How does a small antibody hold a surface that is both charged and greasy? The site considered here, on a protein annotated as propeptide PepSY and peptidase M4 from Ancylobacter, is a helix where acidic, basic and hydrophobic side chains sit close together, with loops alongside. A binder has to cover the oily parts while accommodating charges that are costly to take out of water.

The target sequence, possibly just one domain of the protein, is: MTRTTSIPASFLASLLALAFLSTPLSAQATIGIDEALTIARAQGMTVVAKLEHEHEKGVSKWEAEGLGADGKKMEIEIDAVSGKILKKDVK

The starting binder, a nanobody, is: QVQLAESGGGLVQPGGSLRLSCSASGGISSIRLVGWYRQAPGKQRELVASILLFSRGRTNYADSVKGRFTISRDNVEKRVYLEMNNLKPEDTAVYYCNAMNAFDDYWGQGTQVTVSS

Numbering runs sequentially along each chain and follows no antibody scheme. Every structure and binding verdict here comes from computation, with nothing measured. Each variant is made from the running best, initially the starting nanobody, and compared with it.

Q: In the binder's CDR3, Asp104 grazes the target's Arg41, and Asp105 forms a salt bridge with it. Does swapping aspartate 104 to threonine and aspartate 105 to glutamate help or harm predicted binding?

A: It harms it greatly, and the swaps are dropped. The variant cannot be placed reliably on the target. Glutamate keeps the charge but is longer, which may spoil the bridge, though either swap could be responsible.

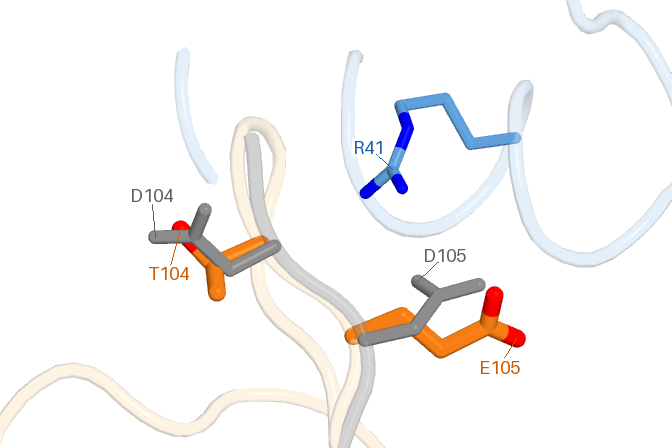
Aspartate 104 to threonine and aspartate 105 to glutamate, laid onto the earlier pose by Arg41, with old side chains gray, new ones orange and target residues blue. In every panel, a dashed line is a polar contact in that particular model; the text goes by what most predictions agree on, which may be fewer bonds.

Q: The binder's Arg56, in CDR2, has no lasting contact, while Asp105 pairs with the target's Arg41. Is arginine 56 to alanine with aspartate 105 to glycine a gain or a loss?

A: Seemingly a large loss in predicted binding. No trustworthy pose emerges. Glycine cannot form the salt bridge, making it the likelier culprit, but the swaps are not separated.

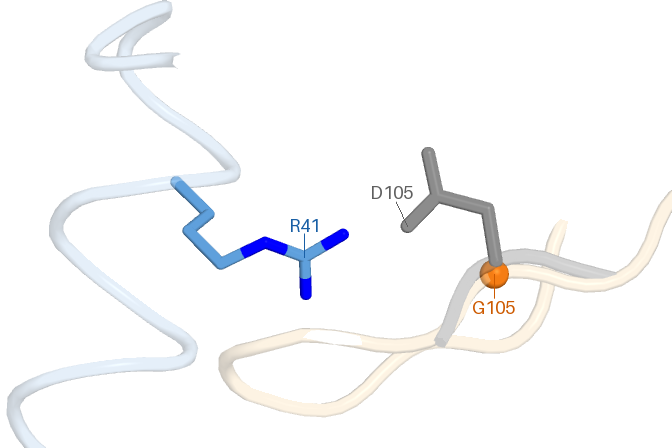
Aspartate 105 to glycine, laid onto the earlier pose near the target's Arg41.

Q: The binder's Phe54, in CDR2, lies against the target's Ile31, Glu35 and Ile39. Is phenylalanine 54 to leucine an upgrade?

A: No, a predicted downgrade, so phenylalanine stays. The pose becomes uncertain. Leucine is also hydrophobic, but probably cannot span both isoleucines as a broad ring does.

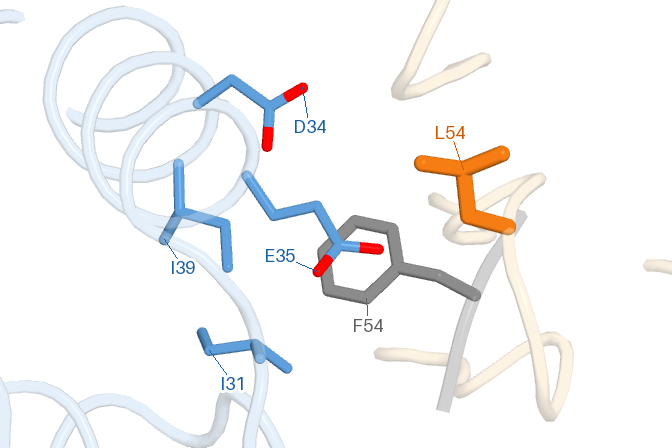
Phenylalanine 54 to leucine, with the target's Ile31, Asp34, Glu35 and Ile39.

Q: The binder's Arg58, in CDR2, hydrogen-bonds to the backbone of the target's Ser82 and rests against Lys84. Is arginine 58 to tyrosine deleterious?

A: No, it is predicted to be advantageous, and this becomes the running best. Tyrosine gives up the hydrogen bond and lies over the target's Gly83 and Lys84. A neutral ring plausibly suits the exposed glycine backbone and lysine's hydrocarbon stem, without putting two positive charges together.

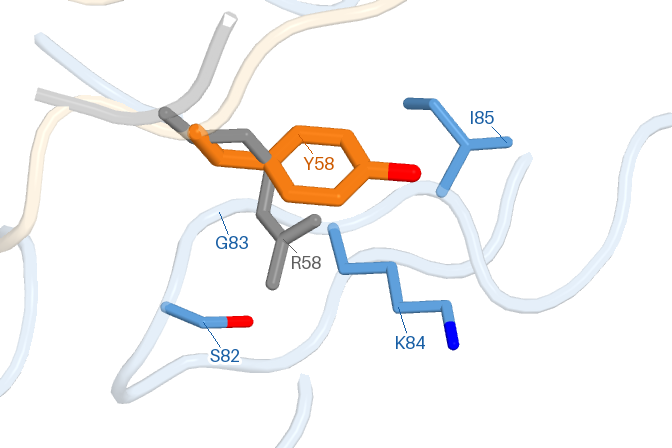
Arginine 58 to tyrosine, beside target residues Ser82 to Ile85.

Q: The binder's Asp104 only brushes the target's Arg41. Can the aspartate 104 to glutamate variant out-bind the running best?

A: No, the predictions roughly tie, and aspartate stays. Glutamate's contact is just as faint, suggesting that the acid's length matters little at this edge.

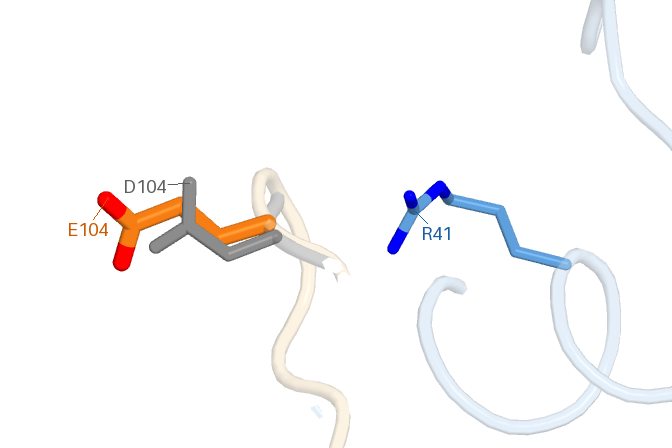
Aspartate 104 to glutamate, near the target's Arg41.

Q: The binder's Asn101, in CDR3, hydrogen-bonds through its backbone to the target's Arg41. How does asparagine 101 to arginine affect the computed favourability of binding?

A: It goes down, and the swap is discarded. The backbone bond survives, and the binder's Phe103 even gains contact with the target's Leu37. The contacts do not explain the loss, though added positive charge near Arg41 might.

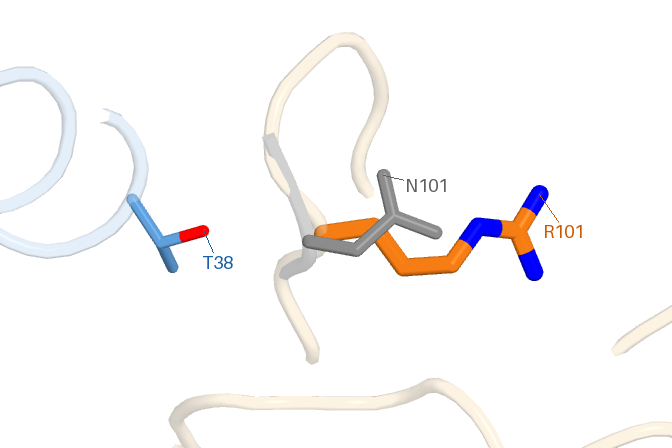
Asparagine 101 to arginine, with the target's Thr38.

Q: The binder's Leu52, in CDR2, touches the target's Ile39 and Gly83, while Phe103 skims Leu37 and Arg41. Does leucine 52 to isoleucine with phenylalanine 103 to leucine help or harm?

A: It helps predicted binding, and both swaps join the running best. Ile52 touches only the target's Ile39, and Leu103 just grazes Arg41. Shorter contact lists do not account for a gain, and this variant alone cannot assign the credit.

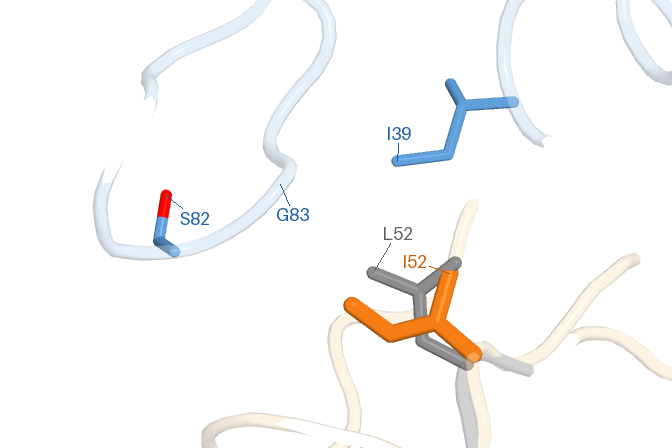
Leucine 52 to isoleucine, with the target's Ile39, Ser82 and Gly83.

Q: The binder's Ile52 sits against the target's Ile39. With Leu103 retained, is isoleucine 52 to leucine a gain or a loss?

A: Seemingly a loss in modelled binding, so isoleucine stays. Leucine keeps the Ile39 contact and regains the target's Gly83, yet fares worse. This isolates a benefit from isoleucine, perhaps because branching near the backbone gives a better fit.

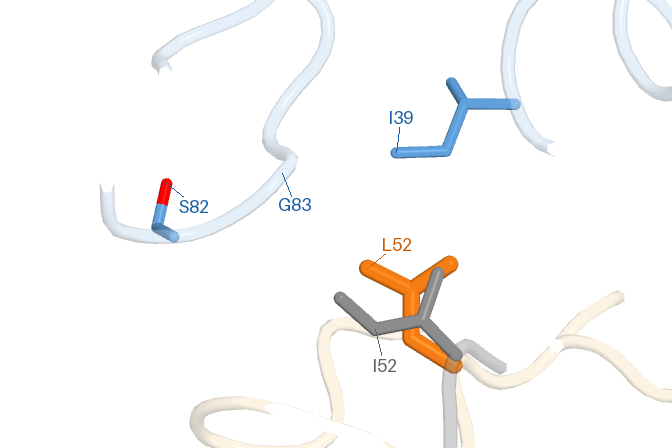
Isoleucine 52 to leucine, with the target's Ile39, Ser82 and Gly83.

Q: The binder's Tyr58 covers the target's Gly83 and Lys84. Is tyrosine 58 to arginine an upgrade?

A: No, a steep predicted downgrade. Arginine touches the target's Ser82, Gly83 and Lys84, but brings its charge close to that lysine's. Repulsion and the missing ring probably outweigh the extra contact.

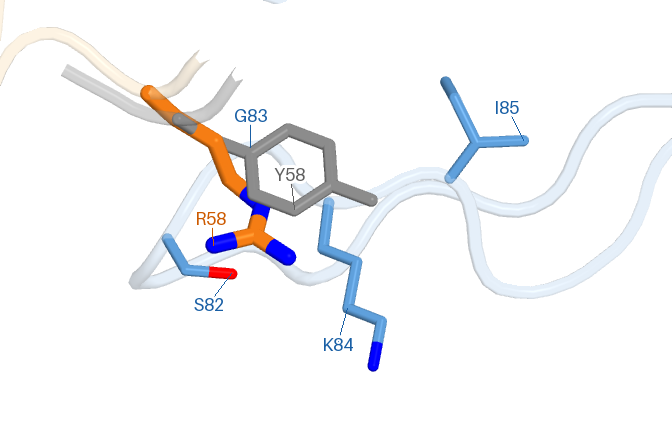
Tyrosine 58 to arginine, beside target residues Ser82 to Ile85.

Q: The binder's Leu33, in CDR1, meets the target's Thr38 and Ala42, and Tyr58 meets Gly83 and Lys84. Is leucine 33 to tyrosine with tyrosine 58 to arginine deleterious?

A: Yes, severely so in the prediction. Tyr33 keeps the same partners, but the pose shifts. Arg58 now forms a salt bridge with the target's Glu35 and a hydrogen bond to the Val81 backbone, while the binder's Arg32 loses its hold on Glu35 and Thr38. One bridge thus replaces another. Arg58 fares badly by itself, so the effect of Tyr33 is unclear.

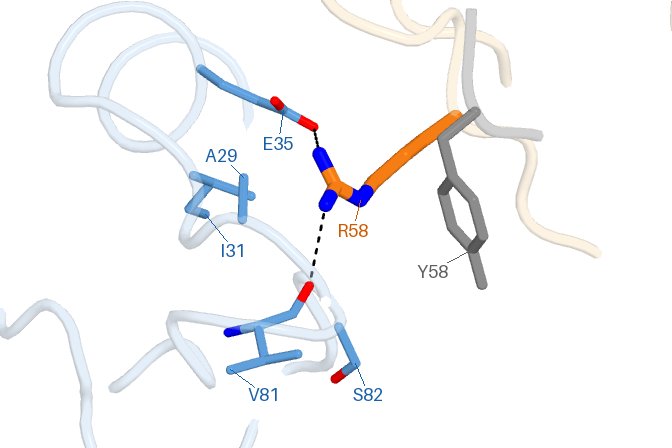
Tyrosine 58 to arginine, with the old binder laid onto the new pose by the target's Ala29, Ile31, Glu35, Val81 and Ser82.

Q: The binder's Ile52 has one target partner, Ile39. Can the isoleucine 52 to valine variant out-bind the running best?

A: No, it is predicted to fall far short. Valine still reaches Ile39 and shares isoleucine's branching, but has one carbon fewer. Given leucine's result, this spot seems to need both isoleucine's size and its shape.

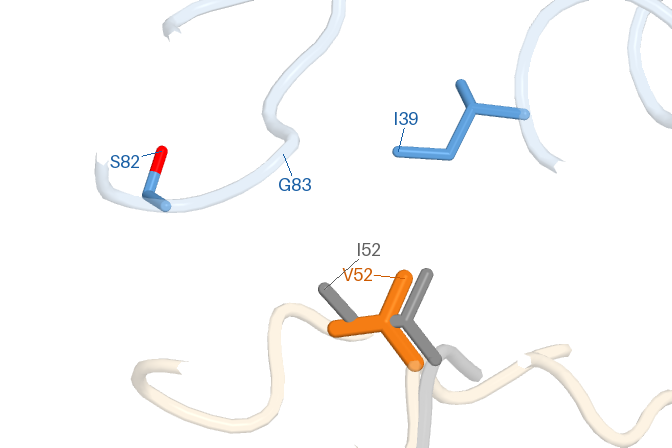
Isoleucine 52 to valine, with the target's Ile39, Ser82 and Gly83.

Q: The binder's Ala102 nestles against the target's Asp34 and Leu37, its backbone hydrogen-bonding to Thr38 and Arg41, while Asp104 grazes Arg41. How does alanine 102 to isoleucine with aspartate 104 to glycine affect the computed favourability of binding?

A: It drops sharply, and no dependable pose remains. Isoleucine may be too bulky where the loop hugs the helix, or glycine may loosen the loop.

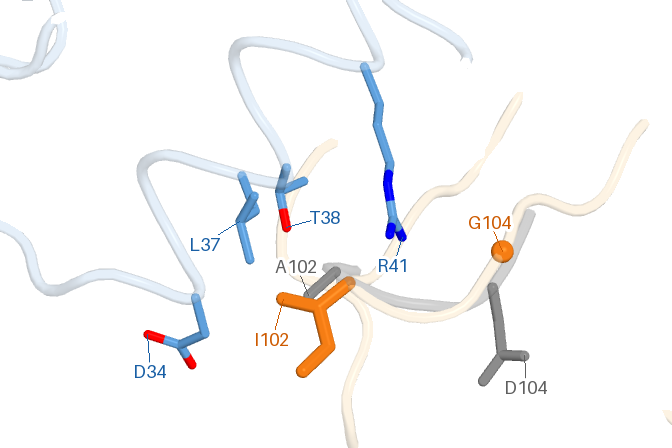
Alanine 102 to isoleucine and aspartate 104 to glycine, with the target's Asp34, Leu37, Thr38 and Arg41.

Q: The binder's Ser55 hydrogen-bonds to the backbone of the target's Val81, and Tyr58 rests on Gly83 and Lys84. Does serine 55 to isoleucine with tyrosine 58 to phenylalanine help or harm?

A: It badly harms predicted binding, leaving the pose unresolved. Both swaps remove a hydroxyl. Only Ser55 had a hydrogen bond to the target, so suspicion falls there, without clearing phenylalanine.

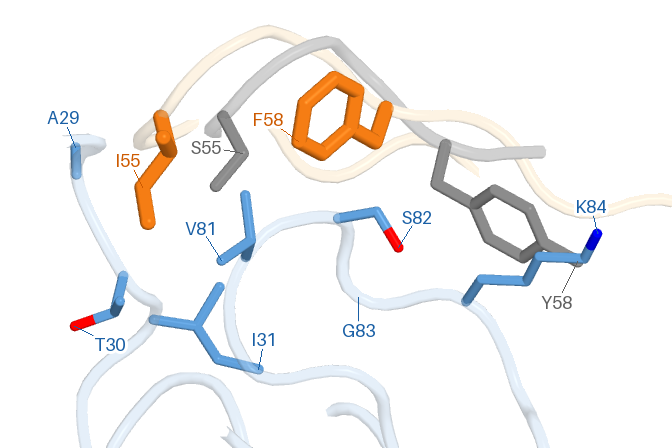
Serine 55 to isoleucine and tyrosine 58 to phenylalanine, with target residues Ala29 to Ile31 and Val81 to Lys84.

Q: The binder's Asp105 pairs with the target's Arg41. Is aspartate 105 to leucine a gain or a loss?

A: Seemingly a heavy loss in predicted binding, with no reliable placement. Leucine offers arginine no countercharge, and this lone swap strengthens the inference that the salt bridge anchors CDR3.

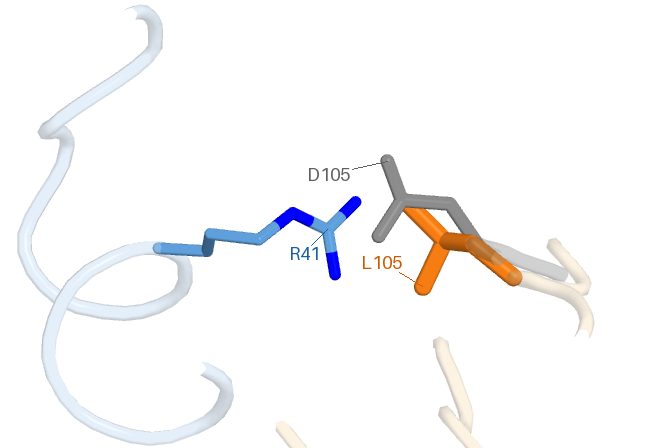
Aspartate 105 to leucine, laid onto the earlier pose near the target's Arg41.

Q: The binder's Phe54 covers the target's Ile31, Glu35 and Ile39, and Asp105 bridges to Arg41. Is phenylalanine 54 to glycine with aspartate 105 to glycine an upgrade?

A: No, a major predicted downgrade. Gly54 makes no consistent contact, and Gly105 scarcely reaches the target's Arg41. The binder also loses Arg32's salt bridge to Glu35 and Ser55's bond to Val81. Its Asn60 gains hydrogen bonds to the backbone of the target's Gly83 and Ile85, apparently too little to compensate.

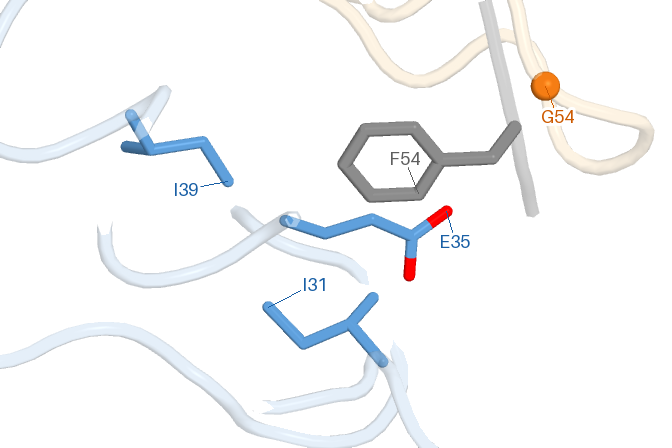
Phenylalanine 54 to glycine, with the target's Ile31, Glu35 and Ile39.

Q: The binder's Arg56 has no regular partner, and Met100, in CDR3, leans on the target's Arg41 and Ala42. Is arginine 56 to glycine with methionine 100 to lysine deleterious?

A: No, it is predicted to be advantageous, and both swaps enter the running best. Gly56 stays clear of the target, and Lys100 keeps methionine's partners, presumably through its hydrocarbon stem. The backbone of the binder's Asn101 gains a hydrogen bond to the target's Thr38, while that of Ala102 loses one to Arg41. This trade does not clearly explain the gain, and neither swap can claim it alone.

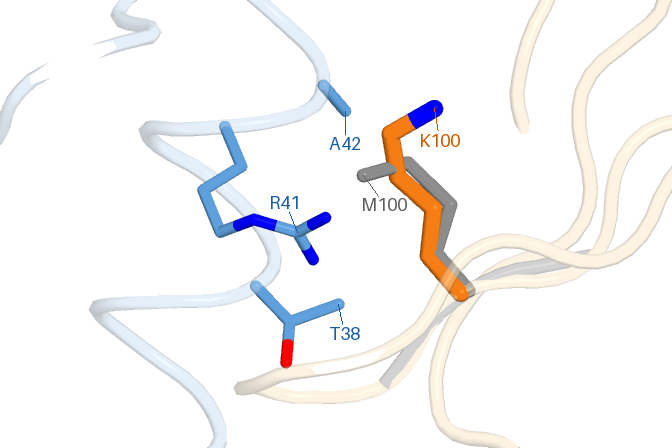
Methionine 100 to lysine, with the target's Thr38, Arg41 and Ala42.

Q: In this new background, the binder's Tyr58 still covers the target's Gly83 and Lys84. Can the tyrosine 58 to arginine variant out-bind the running best?

A: No, its predicted binding falls far short. Arginine touches only Lys84, and the binder's Leu33 and Lys100 lose contact with the target's Ile39 and Arg41, respectively. The ring may help seat the whole interface.

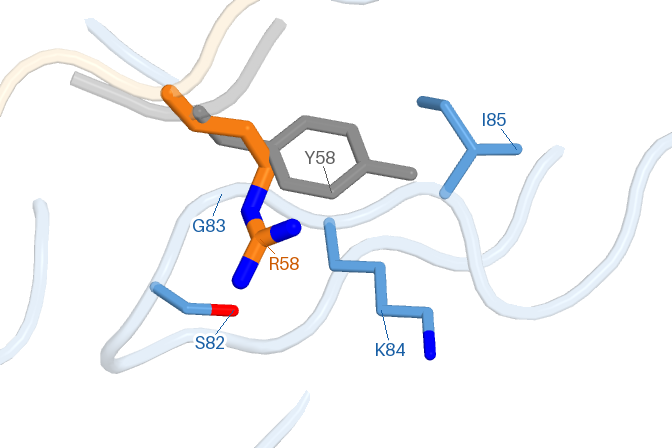
Tyrosine 58 to arginine, beside target residues Ser82 to Ile85.

The best design overall carries Ile52, Gly56, Tyr58, Lys100 and Leu103. It is predicted to bind far better than the start, although its modelled interface is only moderately confident.

Its sequence is: QVQLAESGGGLVQPGGSLRLSCSASGGISSIRLVGWYRQAPGKQRELVASIILFSGGYTNYADSVKGRFTISRDNVEKRVYLEMNNLKPEDTAVYYCNAKNALDDYWGQGTQVTVSS

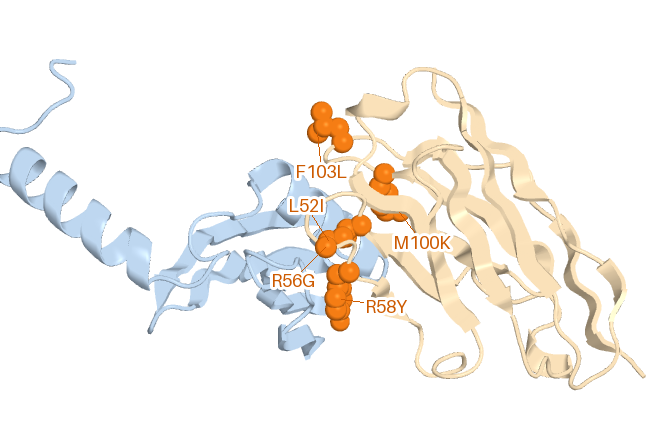
The final complex, with the target pale blue, the binder pale orange and side chains that differ from the start as orange spheres.

What, then, does this target want? The predictions favor charged partners along its helix: the binder's Asp105 for the target's Arg41, and Arg32, never itself swapped, for Asp34 and Glu35. Around the target's Ile39 they favor well-fitted hydrophobic side chains, with isoleucine at binder position 52 and phenylalanine at 54, beside Leu33. On the target's loop they favor tyrosine at binder position 58 over Gly83 and Lys84.

The best model also keeps Ser55 bonded to the target's Val81 backbone, and a small Ala102 where the CDR3 backbone meets the helix, though both were swapped only alongside other residues. The predictions argue against arginine at binder positions 58 and 101, against shrinking 52 or 54, and against removing the acid at 105.